Designing a minibinder against a DUF4843 protein

The target is a DUF4843 domain-containing protein from Hymenobacteraceae. Its binding site is a surface of strands and loops where aromatic rings and prolines lie among charged side chains.

Target sequence: MIKKIGLFLCIGVSVLMSSCKNEEVIPNLDKEVRLNFPFEYWPSNKTQFELSPKYTHLIKFNKTNYSGLTSIKLYSAMATEVVGDTAELELFNITDNTAVANSLLMASTPSLSYQLVQSSNIINELPNKEIDLGIRLKSKKGQFVYARTPVLVLSRN

Starting minibinder, 90 residues: GSKLNSFSKKELKLFKEKGKLFKKIIKKAEYVEDDEDSFYYVINKKDLKKNNVSGEDIFKFLRYLYKDSGVEKMALIKPDNNLKIYFEYD

This is the structural model for those sequences.
Amino acid sequence: MIKKIGLFLCIGVSVLMSSCKNEEVIPNLDKEVRLNFPFEYWPSNKTQFELSPKYTHLIKFNKTNYSGLTSIKLYSAMATEVVGDTAELELFNITDNTAVANSLLMASTPSLSYQLVQSSNIINELPNKEIDLGIRLKSKKGQFVYARTPVLVLSRN
Amino acid sequence: GSKLNSFSKKELKLFKEKGKLFKKIIKKAEYVEDDEDSFYYVINKKDLKKNNVSGEDIFKFLRYLYKDSGVEKMALIKPDNNLKIYFEYD
Repeated sequence: MIKKIGLFLCIGVSVLMSSCKNEEVIPNLDKEVRLNFPFEYWPSNKTQFELSPKYTHLIKFNKTNYSGLTSIKLYSAMATEVVGDTAELELFNITDNTAVANSLLMASTPSLSYQLVQSSNIINELPNKEIDLGIRLKSKKGQFVYARTPVLVLSRN
Repeated sequence: GSKLNSFSKKELKLFKEKGKLFKKIIKKAEYVEDDEDSFYYVINKKDLKKNNVSGEDIFKFLRYLYKDSGVEKMALIKPDNNLKIYFEYD
């Protein structure tokens, strides 16, 4: 059983890899797998959580495809437009139509001064099956808030 | 909402100074009607690099062009060699 890590999760011999998953030759598994959400920049001013637009989701995510995982964490760079607002971001299980518990990220870094924020370990909050994952974002006070390059980081010992 | 078309003085100055260049890049871009209430532009990253233009600046300029159109959702999406700038009506 061999895995190689990336958004594509599968490679051929001559694959150009920024990171493409395929079955790996044993014995060395990467200690860290980074799954990038396919968007670079998303503004929102909604005061209720809104799912990120079409083409921005991680499709066919299945944690059981990665042996030996001890941790899964969500990261995102986040900012607010104005002082006193808060950007709130969470991982959403689209398949089961539920937020992933303990995935909430919060930032109050004004004037587009981005702050990298991470979740606690959410490995146990994700089911042992294939799901589609999205990002939900809201502004606490309804001014613009921003999310950049969210990434799901899977870790092994 | 109403804040979708809010732009800083710096941004408005940029659009005034480089608007013709941005329009030229957008005119070369692929325009795709995705669904009945969504569309996107595919912009070649080579054209951005050649003209020293960031994908975020083109994205903001497109927001400016569509500020009165009823667009409510948008994202800058990063395919490998291109940028996709996605818009959706509410």

At the start, the binder's third strand pairs with the backbone of target Glu40 and Tyr41. Its third helix lies against target Tyr41, Pro43 and Arg148, while its sheet meets the target loop from Pro53 to Thr56. Every structure and effect on binding described here is a computed estimate, plausible perhaps, but never measured.

1. What happens when the binder takes Glu11 to Thr, Arg63 to Met and Ile77 to Met? Glu11, in the first helix, has no stable contact; Arg63, in the third, grazes target Tyr41 and Phe144; and loop residue Ile77 rests on target Thr56. The modelled interface improves, and this becomes the working design. The binder shifts, bringing Met63 against target Tyr146 and Met77 against Tyr55 as well as Thr56, while Thr11 stays free. Flexible, nonpolar methionine plausibly suits these rings, though no edit can be credited alone.

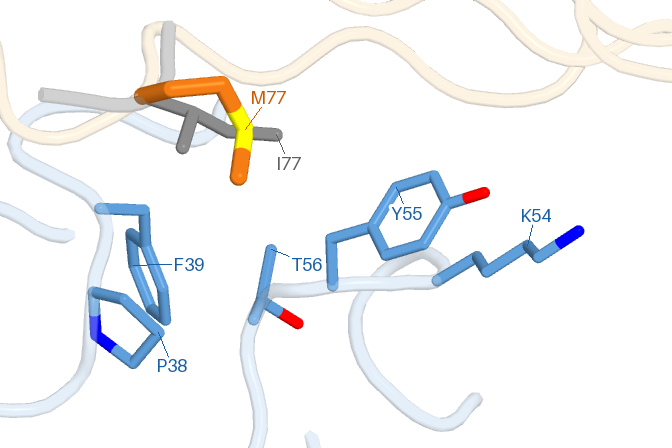
Ile77 to Met near target Tyr55 and Thr56, with the old side chain gray, the new one orange and target residues blue. Throughout, dashed lines are the polar contacts of just the one model drawn; the discussion ignores those that don't recur across predictions.

2. Binder Ala75, in the third strand, sits against target Pro53. What does Ala75 to Glu do? It is predicted to impair binding and is dropped. Glu75 hydrogen-bonds to target Tyr55, but the binder moves and its Asp34 loses target Lys54 and Tyr55. The new bond apparently fails to repay the disruption.

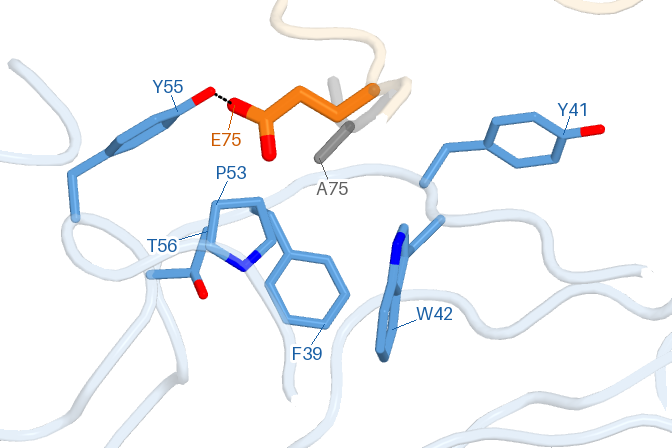
Ala75 to Glu near target Pro53 and Tyr55.

3. How do Leu62 to Ala, Glu72 to Arg and Lys78 to Val fare? Helix residue Leu62 touches target Tyr41, strand residue Glu72 pairs with target Lys46 close to Glu50, and loop residue Lys78 lies along target Pro38, Phe39 and Glu40. The predicted effect is strongly negative, so none is kept. The variant cannot be placed reliably. Lost nonpolar bulk or a positive charge facing target Lys46 could be responsible.

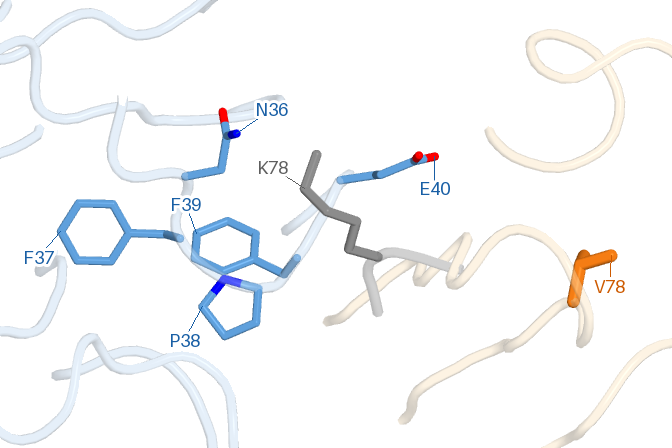
Lys78 to Val, overlaid on the earlier pose, near target Pro38, Phe39 and Glu40.

4. What about three strand edits, Asp34 to Ser, Leu76 to Met and Tyr86 to Glu? Asp34 bonds to target Lys54 and Tyr55, Leu76 pairs with the backbone of target Glu40 and Tyr41, and Tyr86 covers target Pro53 through Tyr55. Predicted binding is about unchanged, and the working design stands. Met76 preserves the pairing, Ser34 loses contact, and Glu86 retains only target Tyr55. In the shifted pose, binder Ser6 gains hydrogen bonds to target Asn45 and Gly142, perhaps offsetting the losses.

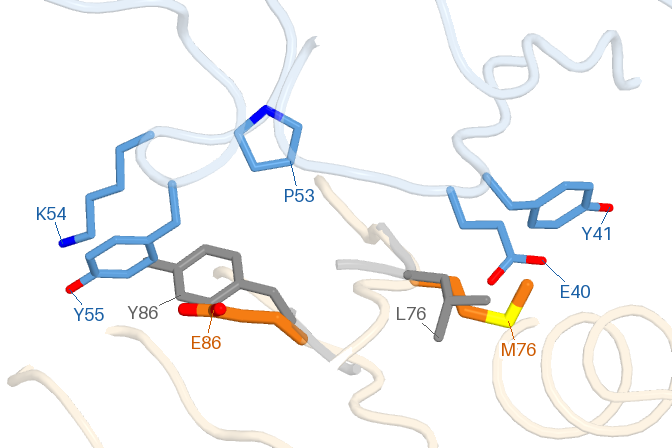
Leu76 to Met and Tyr86 to Glu near target Glu40, Tyr41 and Tyr55.

5. In the binder's third helix, Phe59 meets target Tyr41 and Arg148, and Tyr66 meets target Pro43, Ser44 and Phe144. What follows from Phe59 to Thr with Tyr66 to Arg? The pair is predicted to diminish binding sharply and is discarded. No dependable pose emerges. The rings probably supply broad packing surfaces that a short or charged side chain cannot, although their separate contributions are unknown.

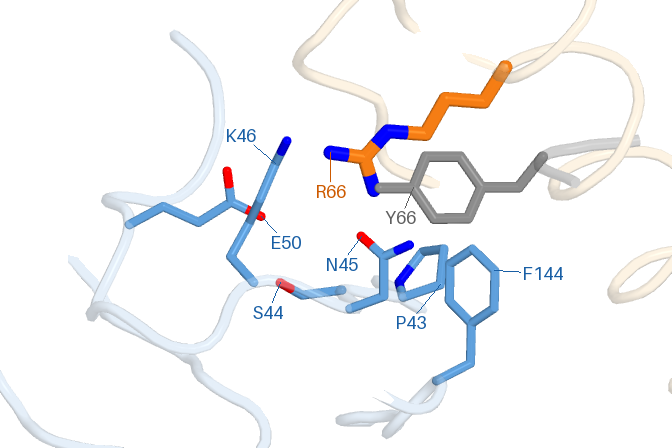
Tyr66 to Arg near target Pro43, Ser44 and Phe144.

6. Binder Lys78 still lies along target Pro38, Phe39 and Glu40. What comes of Lys78 to Pro alone? It is predicted to boost binding and joins the working design. Pro78 keeps target Pro38 and Phe39, and the binder resettles, its Asn5 and Ser6 reaching target Gln143 and Asn45 as some other contacts lapse. Proline restricts the backbone, so it may hold this loop in a useful shape just beyond the paired strand.

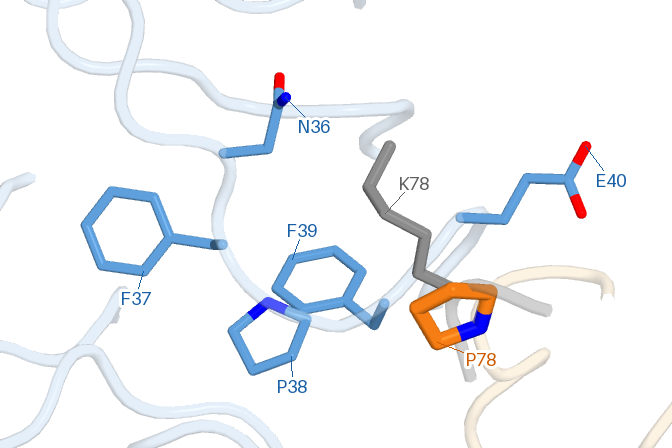
Lys78 to Pro near target Pro38, Phe39 and Glu40.

7. Where do Asp37 to Ala, Lys73 to Ile and Leu76 to Lys lead? Loop residue Asp37 forms a salt bridge with target Lys54, strand residue Lys73 bonds to the backbone of target Leu51 and touches Pro53, and Leu76 makes the strand pairing. The modelled interface deteriorates badly, and the edits are rejected. The bridge, bond and pairing all vanish as the binder shifts, leaving Lys76 on target Tyr55. Losing several anchors together likely explains the damage.

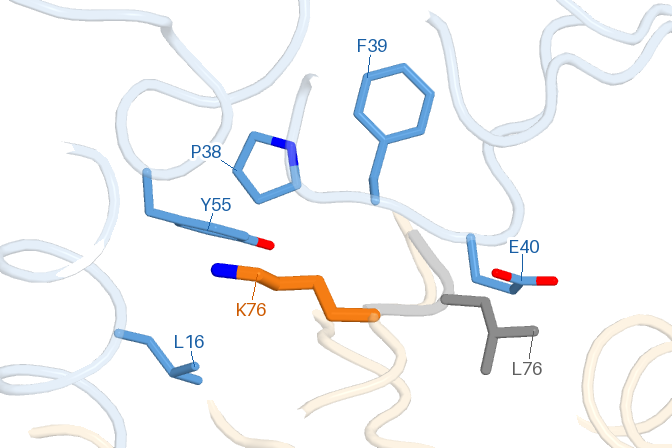
Leu76 to Lys near target Phe39, Glu40 and Tyr55, with the old binder overlaid on the new pose.

8. What if three neighbors grow, through Ala75 to Met, Leu76 to Phe and Met77 to Phe? On the target, the first touches Pro53, the second Glu40 and Tyr41, and the third Tyr55 and Thr56. This is predicted to impair binding severely and is not kept. Phe76 loses the pairing, while Met75 and Phe77 only brush the target. The extra bulk may prevent the backbones from approaching closely.

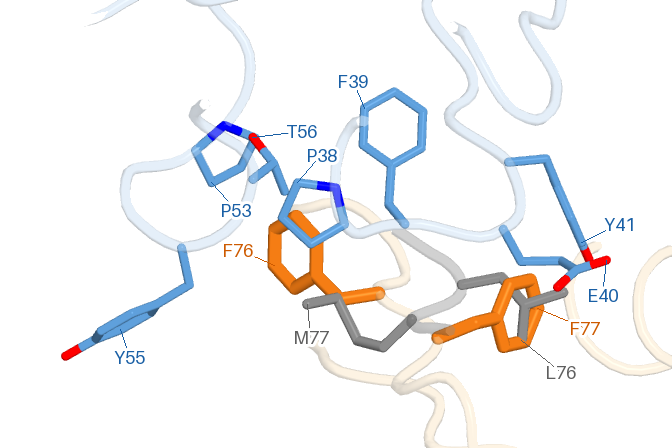
Met77 to Phe and Leu76 to Phe near target Phe39, Glu40 and Tyr41.

9. How does the binder respond to Asp37 to Gln, Glu56 to Trp and Met77 to His? Asp37 pairs with target Lys54, helix residue Glu56 bridges to target Arg148 and touches Tyr41, and Met77 rests on target Tyr55 and Thr56. The predicted effect is heavily negative, leaving the working design as it was. There is no trustworthy pose to inspect, but removing acidic partners for the target's positive charges is a reasonable suspect.

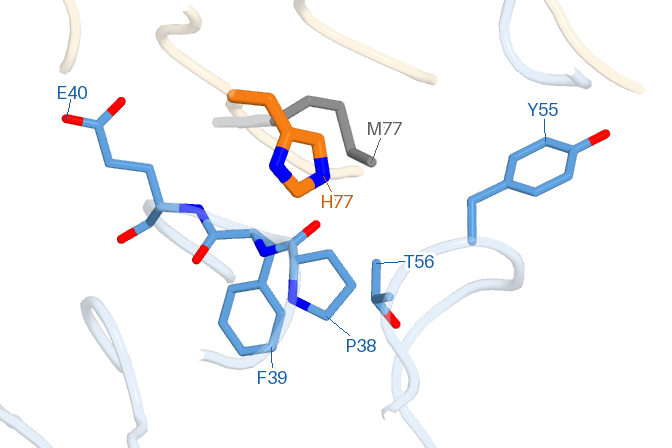
Met77 to His, overlaid on the earlier pose, near target Tyr55 and Thr56.

10. Binder Leu76 lies on target Glu40 and Tyr41, and binder Tyr86 on target Pro53 through Tyr55. What do Leu76 to Ala and Tyr86 to Gln bring? They are predicted to diminish binding and are set aside. Ala76 keeps the backbone bonds but stops packing against target Glu40, and Gln86 touches only target Tyr55. Since trial 4 tolerates losing the ring at 86, the shortened side chain at 76 seems the likelier cause, though the backgrounds differ.

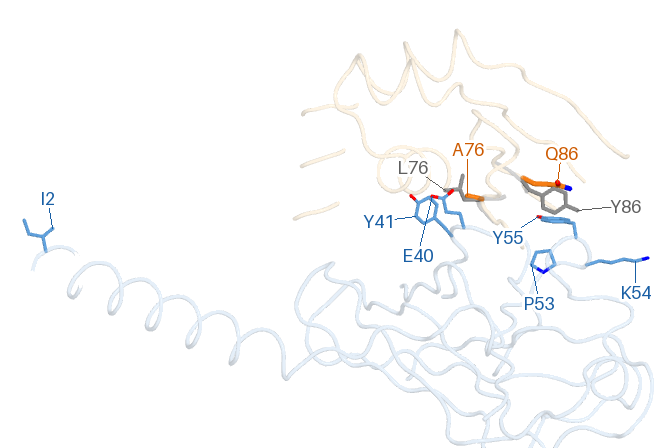
Leu76 to Ala and Tyr86 to Gln near target Glu40, Tyr41 and Tyr55.

11. What is the effect of Leu4 to Gln with Ser38 to Tyr? Loop residue Leu4 now has no lasting contact, and Ser38, in the second strand, grazes target Lys54. The modelled interface deteriorates, so neither stays. Gln4 remains free and Tyr38 reaches target Tyr55, but binder Asp34 loses its hydrogen bond to that ring, Met77 its packing there, and Asp35 its bridge to target Lys54. The new tyrosine may displace better partners.

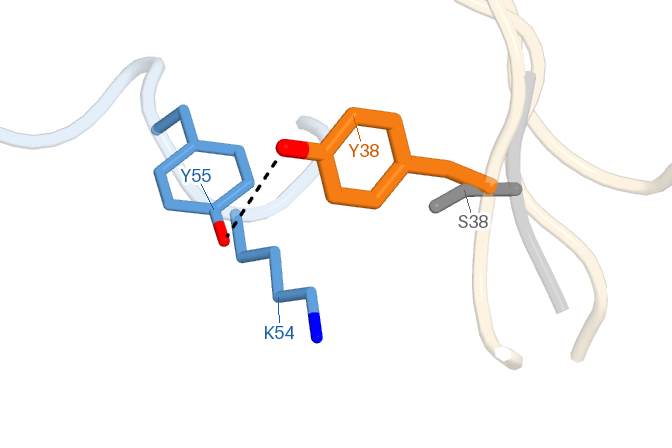
Ser38 to Tyr near target Lys54 and Tyr55.

12. In the binder's loops, Ser8 hydrogen-bonds to target Glu81, and Pro78 touches target Pro38 and Phe39. What should we expect from Ser8 to Trp with Pro78 to Lys? The pair is predicted to impair binding greatly and is dropped. Lys78 gains a backbone bond to target Pro38, but Trp8 finds no stable partner, and binder Asn5 and Ser6 lose hydrogen bonds. Undoing trial 6 probably costs something, and tryptophan may further unsettle the N-terminal loop.

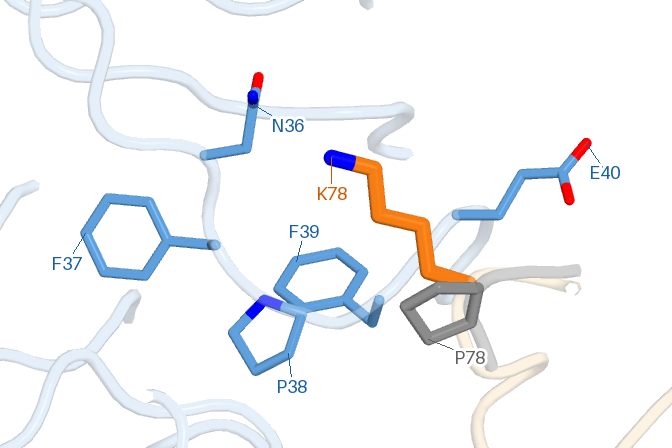
Pro78 to Lys near target Pro38 and Phe39.

13. What of Ser6 to Lys, Phe7 to Trp and Asp35 to Trp? In the N-terminal loop, Ser6 bonds to target Asn45 and Phe144, and Phe7 leans on Phe144; strand residue Asp35 bridges to target Lys54. The predicted effect is negative, and none is retained. Trp7 keeps its partner, but Lys6 merely skims target Gln143 and Trp35 loses contact. Larger side chains seem poor substitutes for these short polar links.

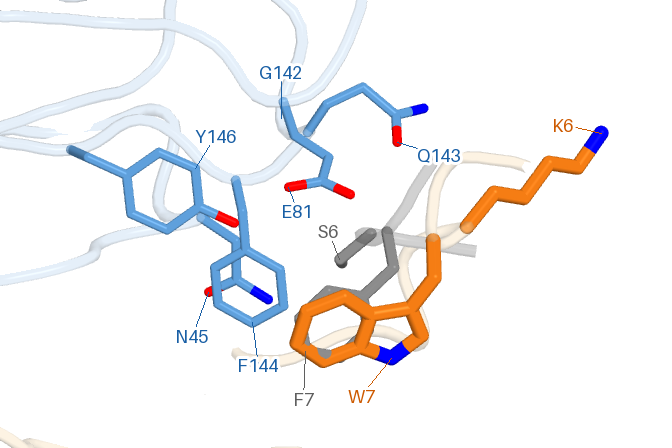
Ser6 to Lys and Phe7 to Trp near target Asn45, Gln143 and Phe144.

14. How do Lys3 to Leu and Asp34 to Leu turn out? Loop residue Lys3 has no stable contact, while Asp34 touches and hydrogen-bonds to target Tyr55. They are predicted to improve binding, and both enter the working design. Leu3 settles on target Phe144 and Leu34 on Tyr55, while binder Ser6 and Glu88 gain bonds to the backbone of target Gly142 and Lys54. Covering aromatic rings with nonpolar side chains is a plausible benefit, though either edit could dominate.

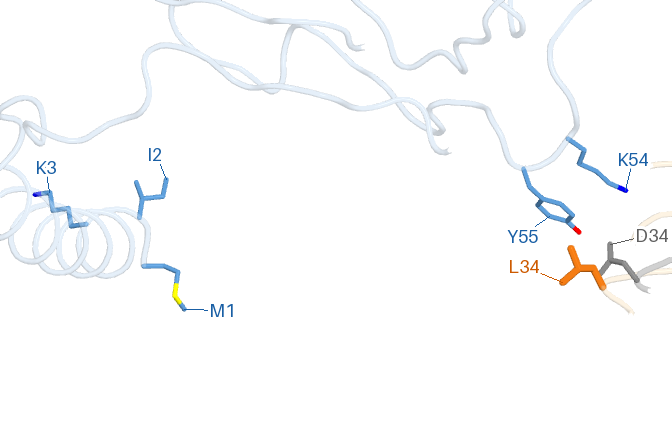
Asp34 to Leu near target Lys54 and Tyr55.

15. What results from Asn5 to Ala, Asp57 to Asn and Asp68 to Asn? Loop residue Asn5 brushes target Gln143, while Asp57 in the third helix and Asp68 in a loop have no lasting target partner. The edits are predicted to diminish binding sharply and are discarded. None of the new residues holds a contact, and binder Glu72 regains a bridge to target Lys46. The contacts do not explain this result.

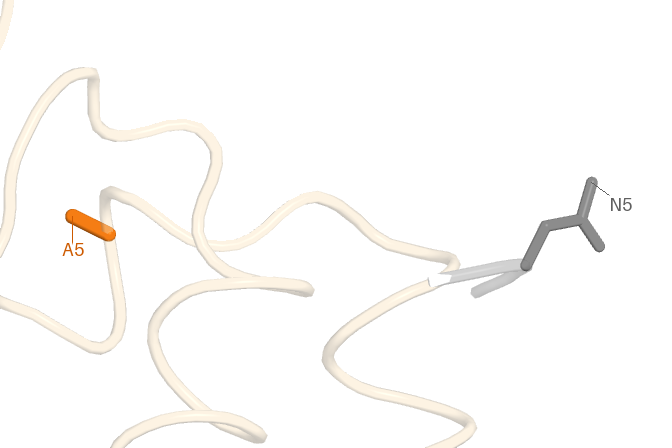
Asn5 to Ala, with the old binder overlaid on the new pose.

The best design is that of trial 14, with a confidently modelled interface and predicted binding far better than at the start. It carries Lys3 to Leu, Glu11 to Thr, Asp34 to Leu, Arg63 to Met, Ile77 to Met and Lys78 to Pro.

Final sequence: GSLLNSFSKKTLKLFKEKGKLFKKIIKKAEYVELDEDSFYYVINKKDLKKNNVSGEDIFKFLMYLYKDSGVEKMALMPPDNNLKIYFEYD

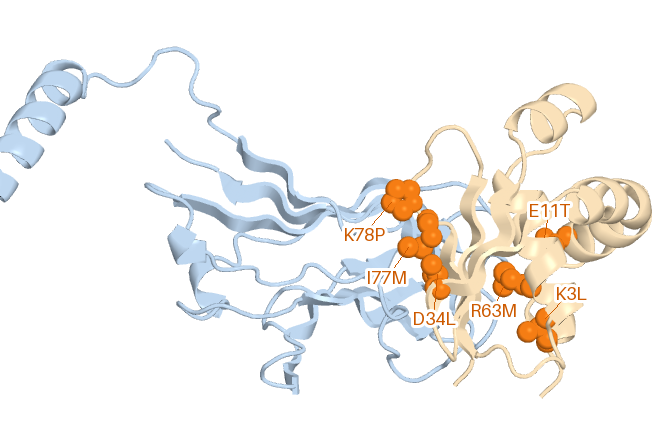
The whole final complex, with the target pale blue, the binder pale orange and side chains that differ from the start as orange spheres.

What, then, does this target want? The predictions favor a binder strand paired with target Glu40 and Tyr41, with small Ala75, leucine or perhaps methionine at 76, and Met77 and Pro78 following. They favor nonpolar cover for the target's rings: binder Phe59 on Tyr41 and Pro43, binder Leu3, Phe7 and Met63 on Phe144, and binder Leu34 and Tyr86 on Tyr55.

Around that packing, the favored design uses small polar Ser6 and Ser8 to reach target Asn45 and Glu81, acidic Asp35 and Asp37 for target Lys54, and Glu56 for target Arg148. Most of these preferences are inferred from grouped edits. The predictions disfavor crowding or charging binder positions 75 and 76, stripping the third helix of its rings, and trading short polar contacts for bulky side chains that cannot replace them.